Researcher: The binder covers a surface of an anti-sigma factor antagonist from Thermoleophilia where helices meet loops, mixing charged, polar and hydrophobic side chains.

The target is MRRLRRRRGSLGSVTILEFETREQADRACVALRGELDLSTAEKVERELHRIEKTGTKLVVLDLSALTFLDSTGLRLIVGADQRARRSDRRLAVVRGPATIQRVFTITKLDERLEMVDSAGQV

The starting design, a 94-residue minibinder, is MLKEFKKILKLLVEAQLYKEKDKEKFRKTAKEALEGIKELKKYSDDEESRQMARNAIRDLKYLIIYYKKKHGGDFEDSEALKKILKALEKLEED

Predicted structure:
């Protein structure tokens, strides 16, 4: 049984983030919806660590429904990428809307991260 | 201006690293980010720049609140961070 859960951050967040994880043989796709900030990042970070412990070779982080991303979200994504590289695993990031992508282009993280237009491309 | 926002965002990412344990570097970096935000807001002349400033204020406020909750009663850093937080709140009102 697959459950979609809404979690508020530990800081009494006024923001909402939902995620859905789809796991297959050697890949997992985590699709985010809403705002990724300090108040919501903890639950996403826990889910990524859980997936990493399963030995999954490919993690797809889908930002296409994300509406806000800040330095906390960037740290989370960079951290996931670094862990994948150290463990000889792959992280692919599905591009978010233009306002989200601007954060990646400004920081040049789009040149470091494997960014794709859809989960099907990997 | 995108240049100014890039500098602010880099400082916020650095503050993310320091918020866990390096109080001197966190405080210094948070102050620099505040000054950058003031500059960005001073020269904001379109909606995108104003939104970038609002986003940066929100980001820095969360980091300071997190830092104060995690590290508690460090008196010297607490006073400096209170001033930064108060300045950010004032910038939101404008």
């Amino acid at each position: 049984m697959r459950r979609l859960r809404r979690r508020r951050g530990s800081l009494g967040s006024v923001t909402i983030l939902e995620f859905e994880t789809r796991e297959q043989a050697d890949r997992a796709c985590v699709a985010l919806r809403g705002e990724l900030d300090l108040s919501t990042a903890e639950k996403v970070e826990r889910e990524l660590h859980r997936i990493e412990k399963t030995g999954t070779k490919l993690v797809v982080l889908d930002l296409s429904a994300l509406t806000f991303l800040d330095s906390t979200g960037l740290r989370l994504i960079v951290g996931a990428d670094q862990r994948a590289r150290r463990s000889d695993r792959r992280l692919a990031v599905v591009r978010g809307p233009a306002t989200i992508q601007r954060v990646f282009t400004i920081t040049k993280l789009d040149e470091r991260l494997e960014m794709v237009d859809s989960a099907g491309q990997v | 201006m995108l240049k100014e926002f890039k500098k602010i965002l880099k400082l916020l990412v650095e503050a993310q690293l320091y918020k866990e344990k390096d109080k001197e570097k966190f405080r210094k970096t948070a102050k620099e980010a505040l000054e950058g935000i003031k500059e960005l807001k001073k020269y904001s002349d379109d909606e995108e720049s104003r939104q970038m400033a609002r986003n940066a204020i929100r980001d820095l406020k969360y980091l300071i609140i997190y830092y104060k909750k995690k590290h508690g009663g460090d008196f010297e850093d607490s006073e400096a961070l209170k001033k930064i937080l108060k300045a950010l709140e004032k910038l939101e009102e404008d």

How do they fit together?

Modeller: The binder's first and third helices lie against the target's helical residues, including S71, T72, R102 and I106, and its loop residues, including E35, D37, L38 and F68. All structures and outcomes here are computed, and none is confirmed by experiment. Each step is compared with the baseline, the best design so far.

Researcher: Is the binder edit R58K beneficial, detrimental or neutral?

Modeller: Detrimental, by prediction. R58, on the third helix, forms salt bridges with the target's E35 and D37 and rests against its F68. Lysine keeps these, so the contacts don't explain the drop. Arginine's broad, flat tip may simply fit better.

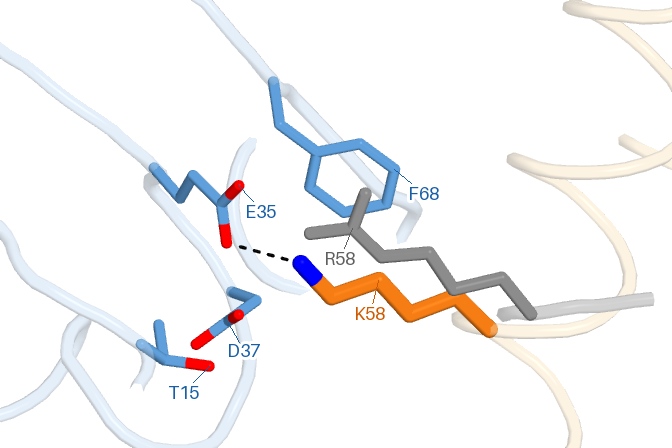
R58K near the target's E35, D37 and F68, with the old side chain gray, the new one orange and target residues blue. These views use one predicted model apiece and draw its polar contacts as dashes; a bond that most other predictions lack is treated as absent in the text.

Researcher: Can E48Q be regarded as beneficial?

Modeller: No, it is predicted to be very detrimental. E48, on the third helix, makes a salt bridge with the target's R102. Glutamine has a similar shape but no charge, and the binder no longer docks reliably, which suggests the charge matters.

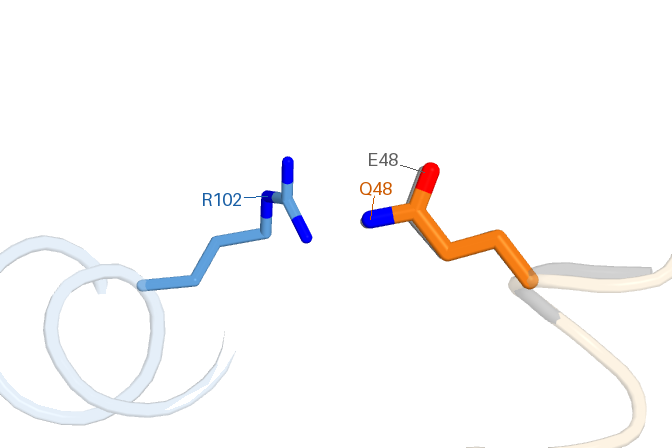
E48Q overlaid on the earlier pose, with the target's R102.

Researcher: Would swapping the baseline for R58F improve our design?

Modeller: No, a large predicted setback. Phenylalanine might lie against the target's F68, but it cannot pair with E35 or D37 as arginine does. The complex has no dependable arrangement.

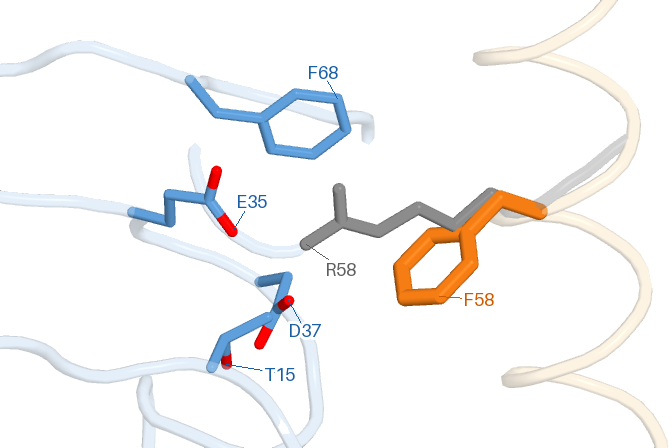
R58F overlaid on the earlier pose, with the target's E35, D37 and F68.

Researcher: What's the verdict on Q16M?

Modeller: Unfavourable, with much weaker predicted binding. Q16, on the first helix, sits against the target's S71 and T72 and hydrogen bonds to them. Methionine lacks the amide that suits those small polar residues, which may be why the binder's placement becomes uncertain.

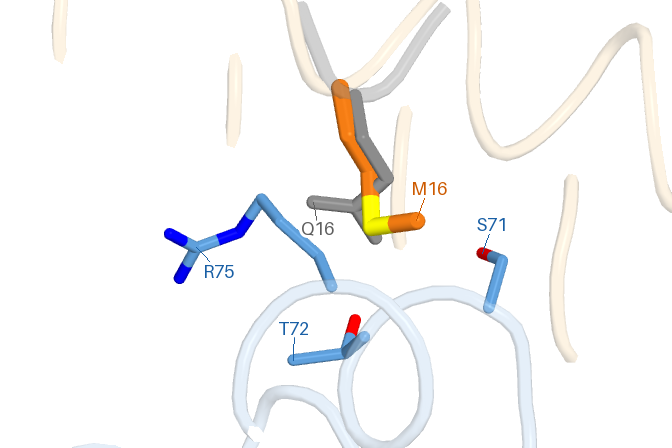
Q16M overlaid on the earlier pose, with the target's S71, T72 and R75.

Researcher: Which label fits R58E?

Modeller: Strongly detrimental in the model. Glutamate puts a negative charge where arginine paired with the target's acidic E35 and D37. Repulsion is a likely cause, though no trustworthy complex emerges to show it.

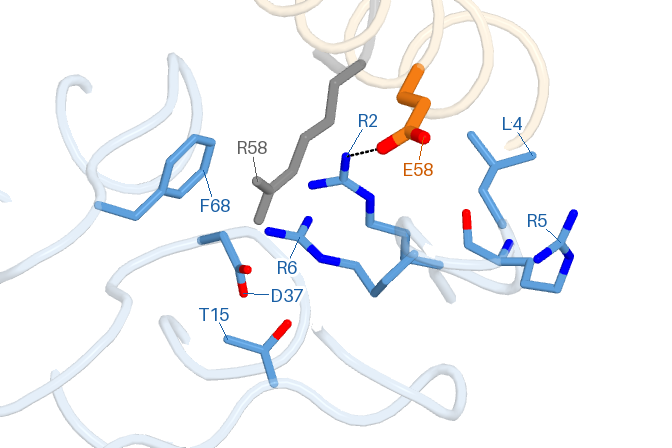
R58E with the target's D37, F68 and N-terminal residues R2, L4, R5 and R6.

Researcher: Does L12Y help engage the target?

Modeller: No, it is expected to hurt badly. L12, on the first helix, only grazes the target's S71, and with tyrosine the docking is unreliable. So light a contact explains little, but the larger ring may crowd the interface or the binder's own helices.

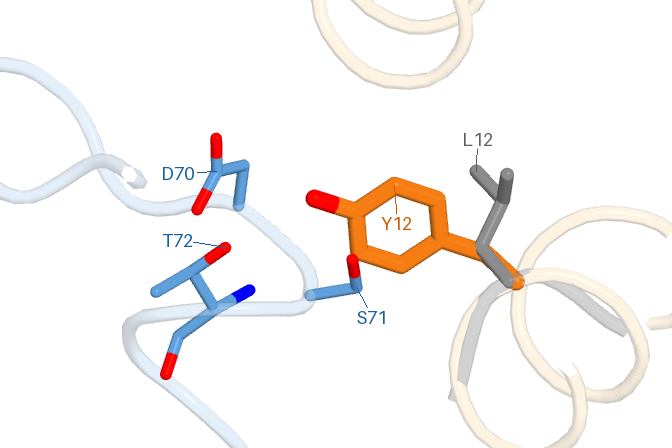
L12Y overlaid on the earlier pose, with the target's D70, S71 and T72.

Researcher: Would L9F be an improvement on the baseline?

Modeller: No, the prediction is a lateral change. L9, on the first helix, nestles against the target's L74 and T107. Phenylalanine keeps those and also reaches D70, S71 and V103. There seems to be room for a larger hydrophobic group, but touching more brings no clear gain, so leucine stays.

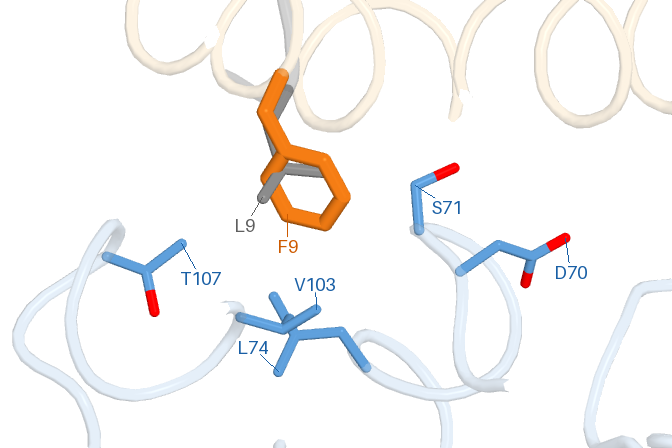
L9F among the target's D70, S71, L74, V103 and T107.

Researcher: What's the verdict on Q16L together with K69N?

Modeller: Very unfavourable for predicted binding, and the pose is in doubt. Leucine cannot make Q16's hydrogen bonds to the target's S71 and T72, while asparagine shortens a third-helix side chain that leaned on the target's L11. The result echoes Q16M, but neither edit can be blamed alone.

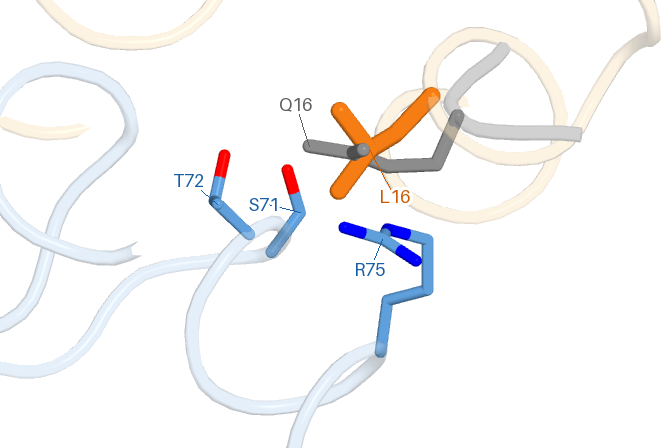
Q16L overlaid on the earlier pose, with the target's S71, T72 and R75.

Researcher: How would you label Q16L combined with Y62V?

Modeller: Highly detrimental, as computed, with no convincing complex. The amide at 16 is gone again, and the much smaller valine replaces Y62, which lay against the target's D37 and L38 from the third helix. Since Q16L could account for the loss, this says little about valine.

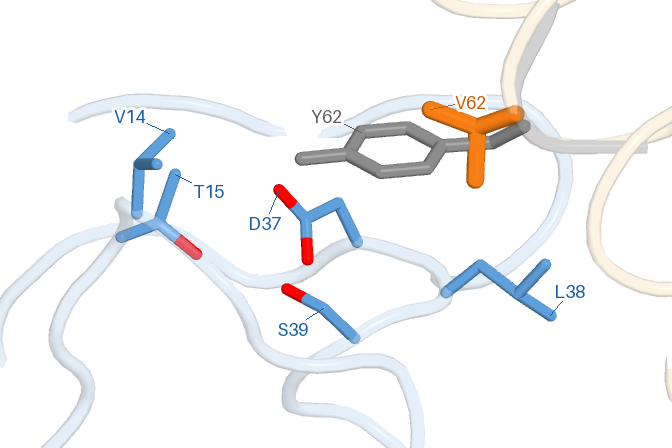
Y62V overlaid on the earlier pose, with the target's D37, L38 and S39.

Researcher: Can F5N count as beneficial?

Modeller: No, it is modelled as detrimental. F5, on the first helix, covers the target's I106. Small, polar asparagine is probably a poor partner for that hydrophobic side chain, and the binder's position is no longer well defined.

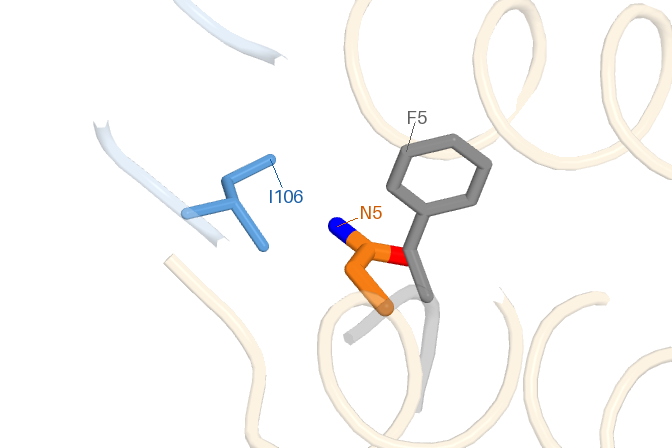
F5N with the target's I106.

Researcher: Would we gain by switching to L9E?

Modeller: No, expect a major setback, with no credible docking. Glutamate brings a charge to where leucine met the target's L74 and T107. Given that phenylalanine is tolerated, this spot appears to need a nonpolar side chain, and burying a carboxylate would be costly.

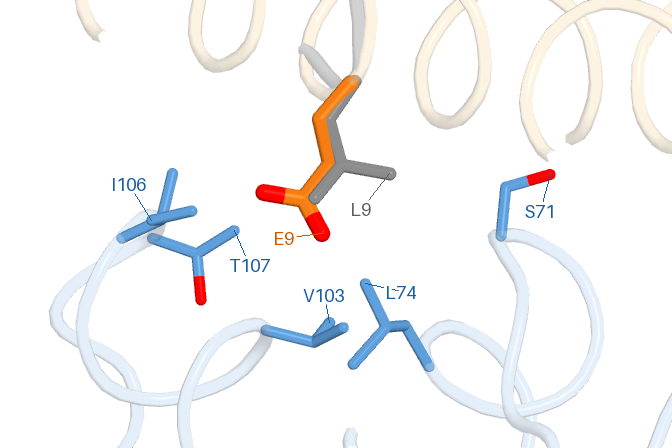
L9E overlaid on the earlier pose, with the target's L74, V103, I106 and T107.

Researcher: What's the verdict on Y62Q?

Modeller: Favourable: predicted binding improves greatly. Glutamine stays against the target's D37 and L38, as tyrosine did, and adds hydrogen bonds to D37 and the backbone of L38. Its flexible amide seems to satisfy polar groups on this loop that the ring only covered. This becomes the baseline.

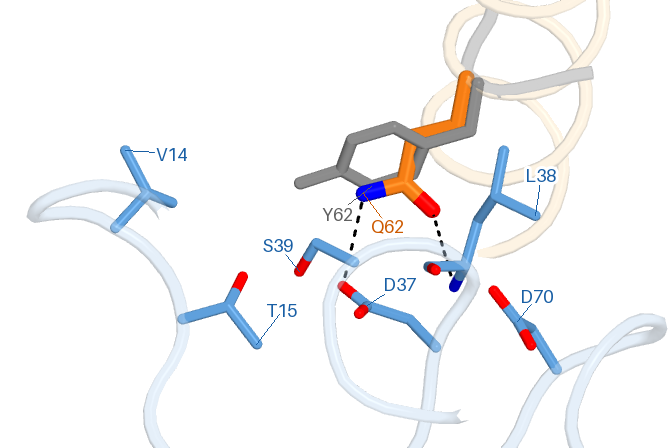
Y62Q with the target's D37, L38, S39 and D70.

Researcher: On this baseline, is E48Q beneficial, detrimental or neutral?

Modeller: Severely detrimental again, the prediction says. E48 lies along the target's R102 and forms a salt bridge with it, whereas glutamine holds no lasting contact and the binder shifts. Even with Q62 present, that charge pair seems to keep the binder in place.

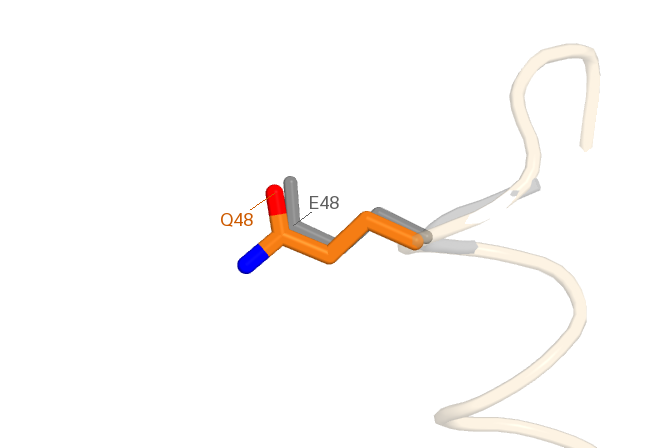
E48Q with the old binder overlaid on the new pose, and no target residue near enough to draw.

Researcher: Can L17D be regarded as beneficial?

Modeller: Yes, it is predicted to be beneficial. L17, on the first helix, has no consistent contact with the target. Aspartate forms a salt bridge with the target's R75, which probably extends the useful interface. The baseline now carries Y62Q and L17D.

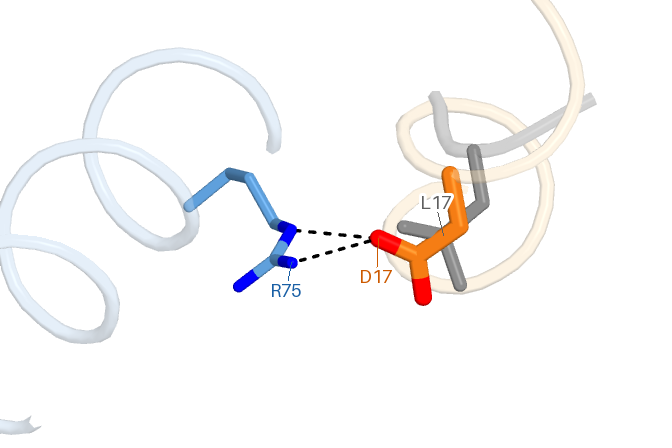
L17D with the target's R75.

Researcher: Would replacing the baseline with R58H improve matters?

Modeller: No, a big setback in the model. Histidine, shorter and mostly uncharged, loses the salt bridges to the target's E35 and D37 and only brushes D37 and F68. The binder's Q62 also loses its contact with D37 and its hydrogen bonds to that loop, so arginine may help seat its neighbour.

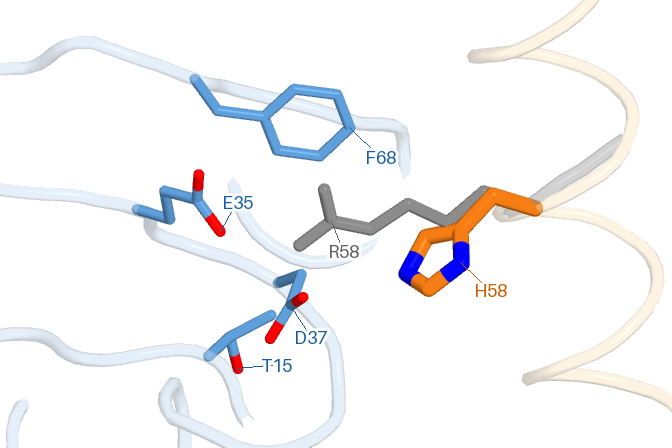
R58H with the target's E35, D37 and F68.

Researcher: And the verdict on R58A?

Modeller: Unfavourable, with far weaker binding expected. Alanine keeps none of arginine's contacts, and Q62 suffers the same losses as with histidine. The binder's D17 settles against the target's R75, but that doesn't compensate. Taken together, the edits at 58 suggest a need for positive charge, reach and arginine's particular shape.

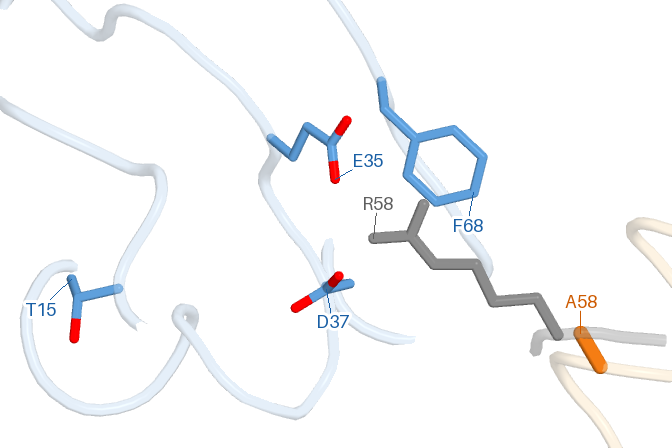
R58A with the target's E35, D37 and F68.

Researcher: Which label goes to L2E together with L63K?

Modeller: Beneficial, by prediction. On the first helix, E2 keeps leucine's contact with the target's I106 and adds a salt bridge to R102. On the third, L63 only skimmed the target's L38 and S71, while K63 hydrogen bonds to S71 and T72. Elsewhere, the binder's K6 now meets the target's T107 and L9 meets S71, though Q16 gives up its hydrogen bond to S71. Each edit supplies a plausible polar partner, but their shares of the gain can't be separated. Both are kept.

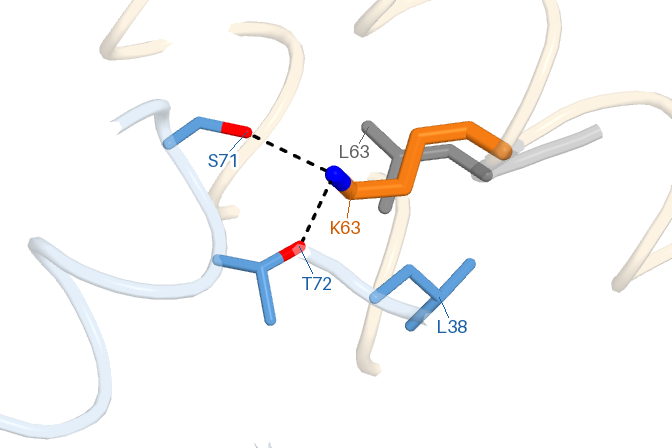
L63K with the target's L38, S71 and T72.

Researcher: Which design comes out best overall?

Modeller: The one carrying L2E, L17D, Y62Q and L63K. It is predicted to bind far better than the start, with a confidently modelled interface.

Its sequence is MEKEFKKILKLLVEAQDYKEKDKEKFRKTAKEALEGIKELKKYSDDEESRQMARNAIRDLKQKIIYYKKKHGGDFEDSEALKKILKALEKLEED

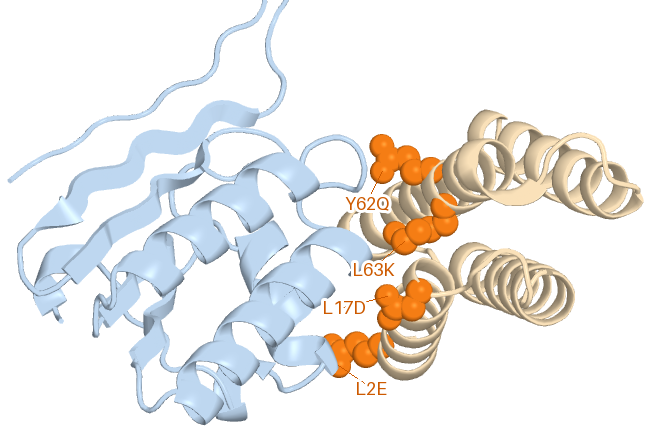
The final complex, with the target pale blue, the binder pale orange and side chains changed from the start as orange spheres.

Researcher: So what does this target want from a binder?

Modeller: The predictions favour matched charges and hydrogen bonds around a small hydrophobic patch. The target's E35, D37 and F68 are best served by arginine at binder position 58, with glutamine at 62 bonding to the same loop. Its R102 calls for glutamate at 48, and its R75 rewards aspartate at 17. Its S71 and T72 suit glutamine at 16. Glutamate at 2 and lysine at 63 are favoured as a pair. The patch around the target's L74 and I106 suits phenylalanine at binder position 5 and leucine or phenylalanine at 9.

The predictions argue against replacing R58, even with lysine, neutralising E48, or making 16 hydrophobic. They also disfavour polar or charged side chains at 5 and 9, and a bulky ring at 12.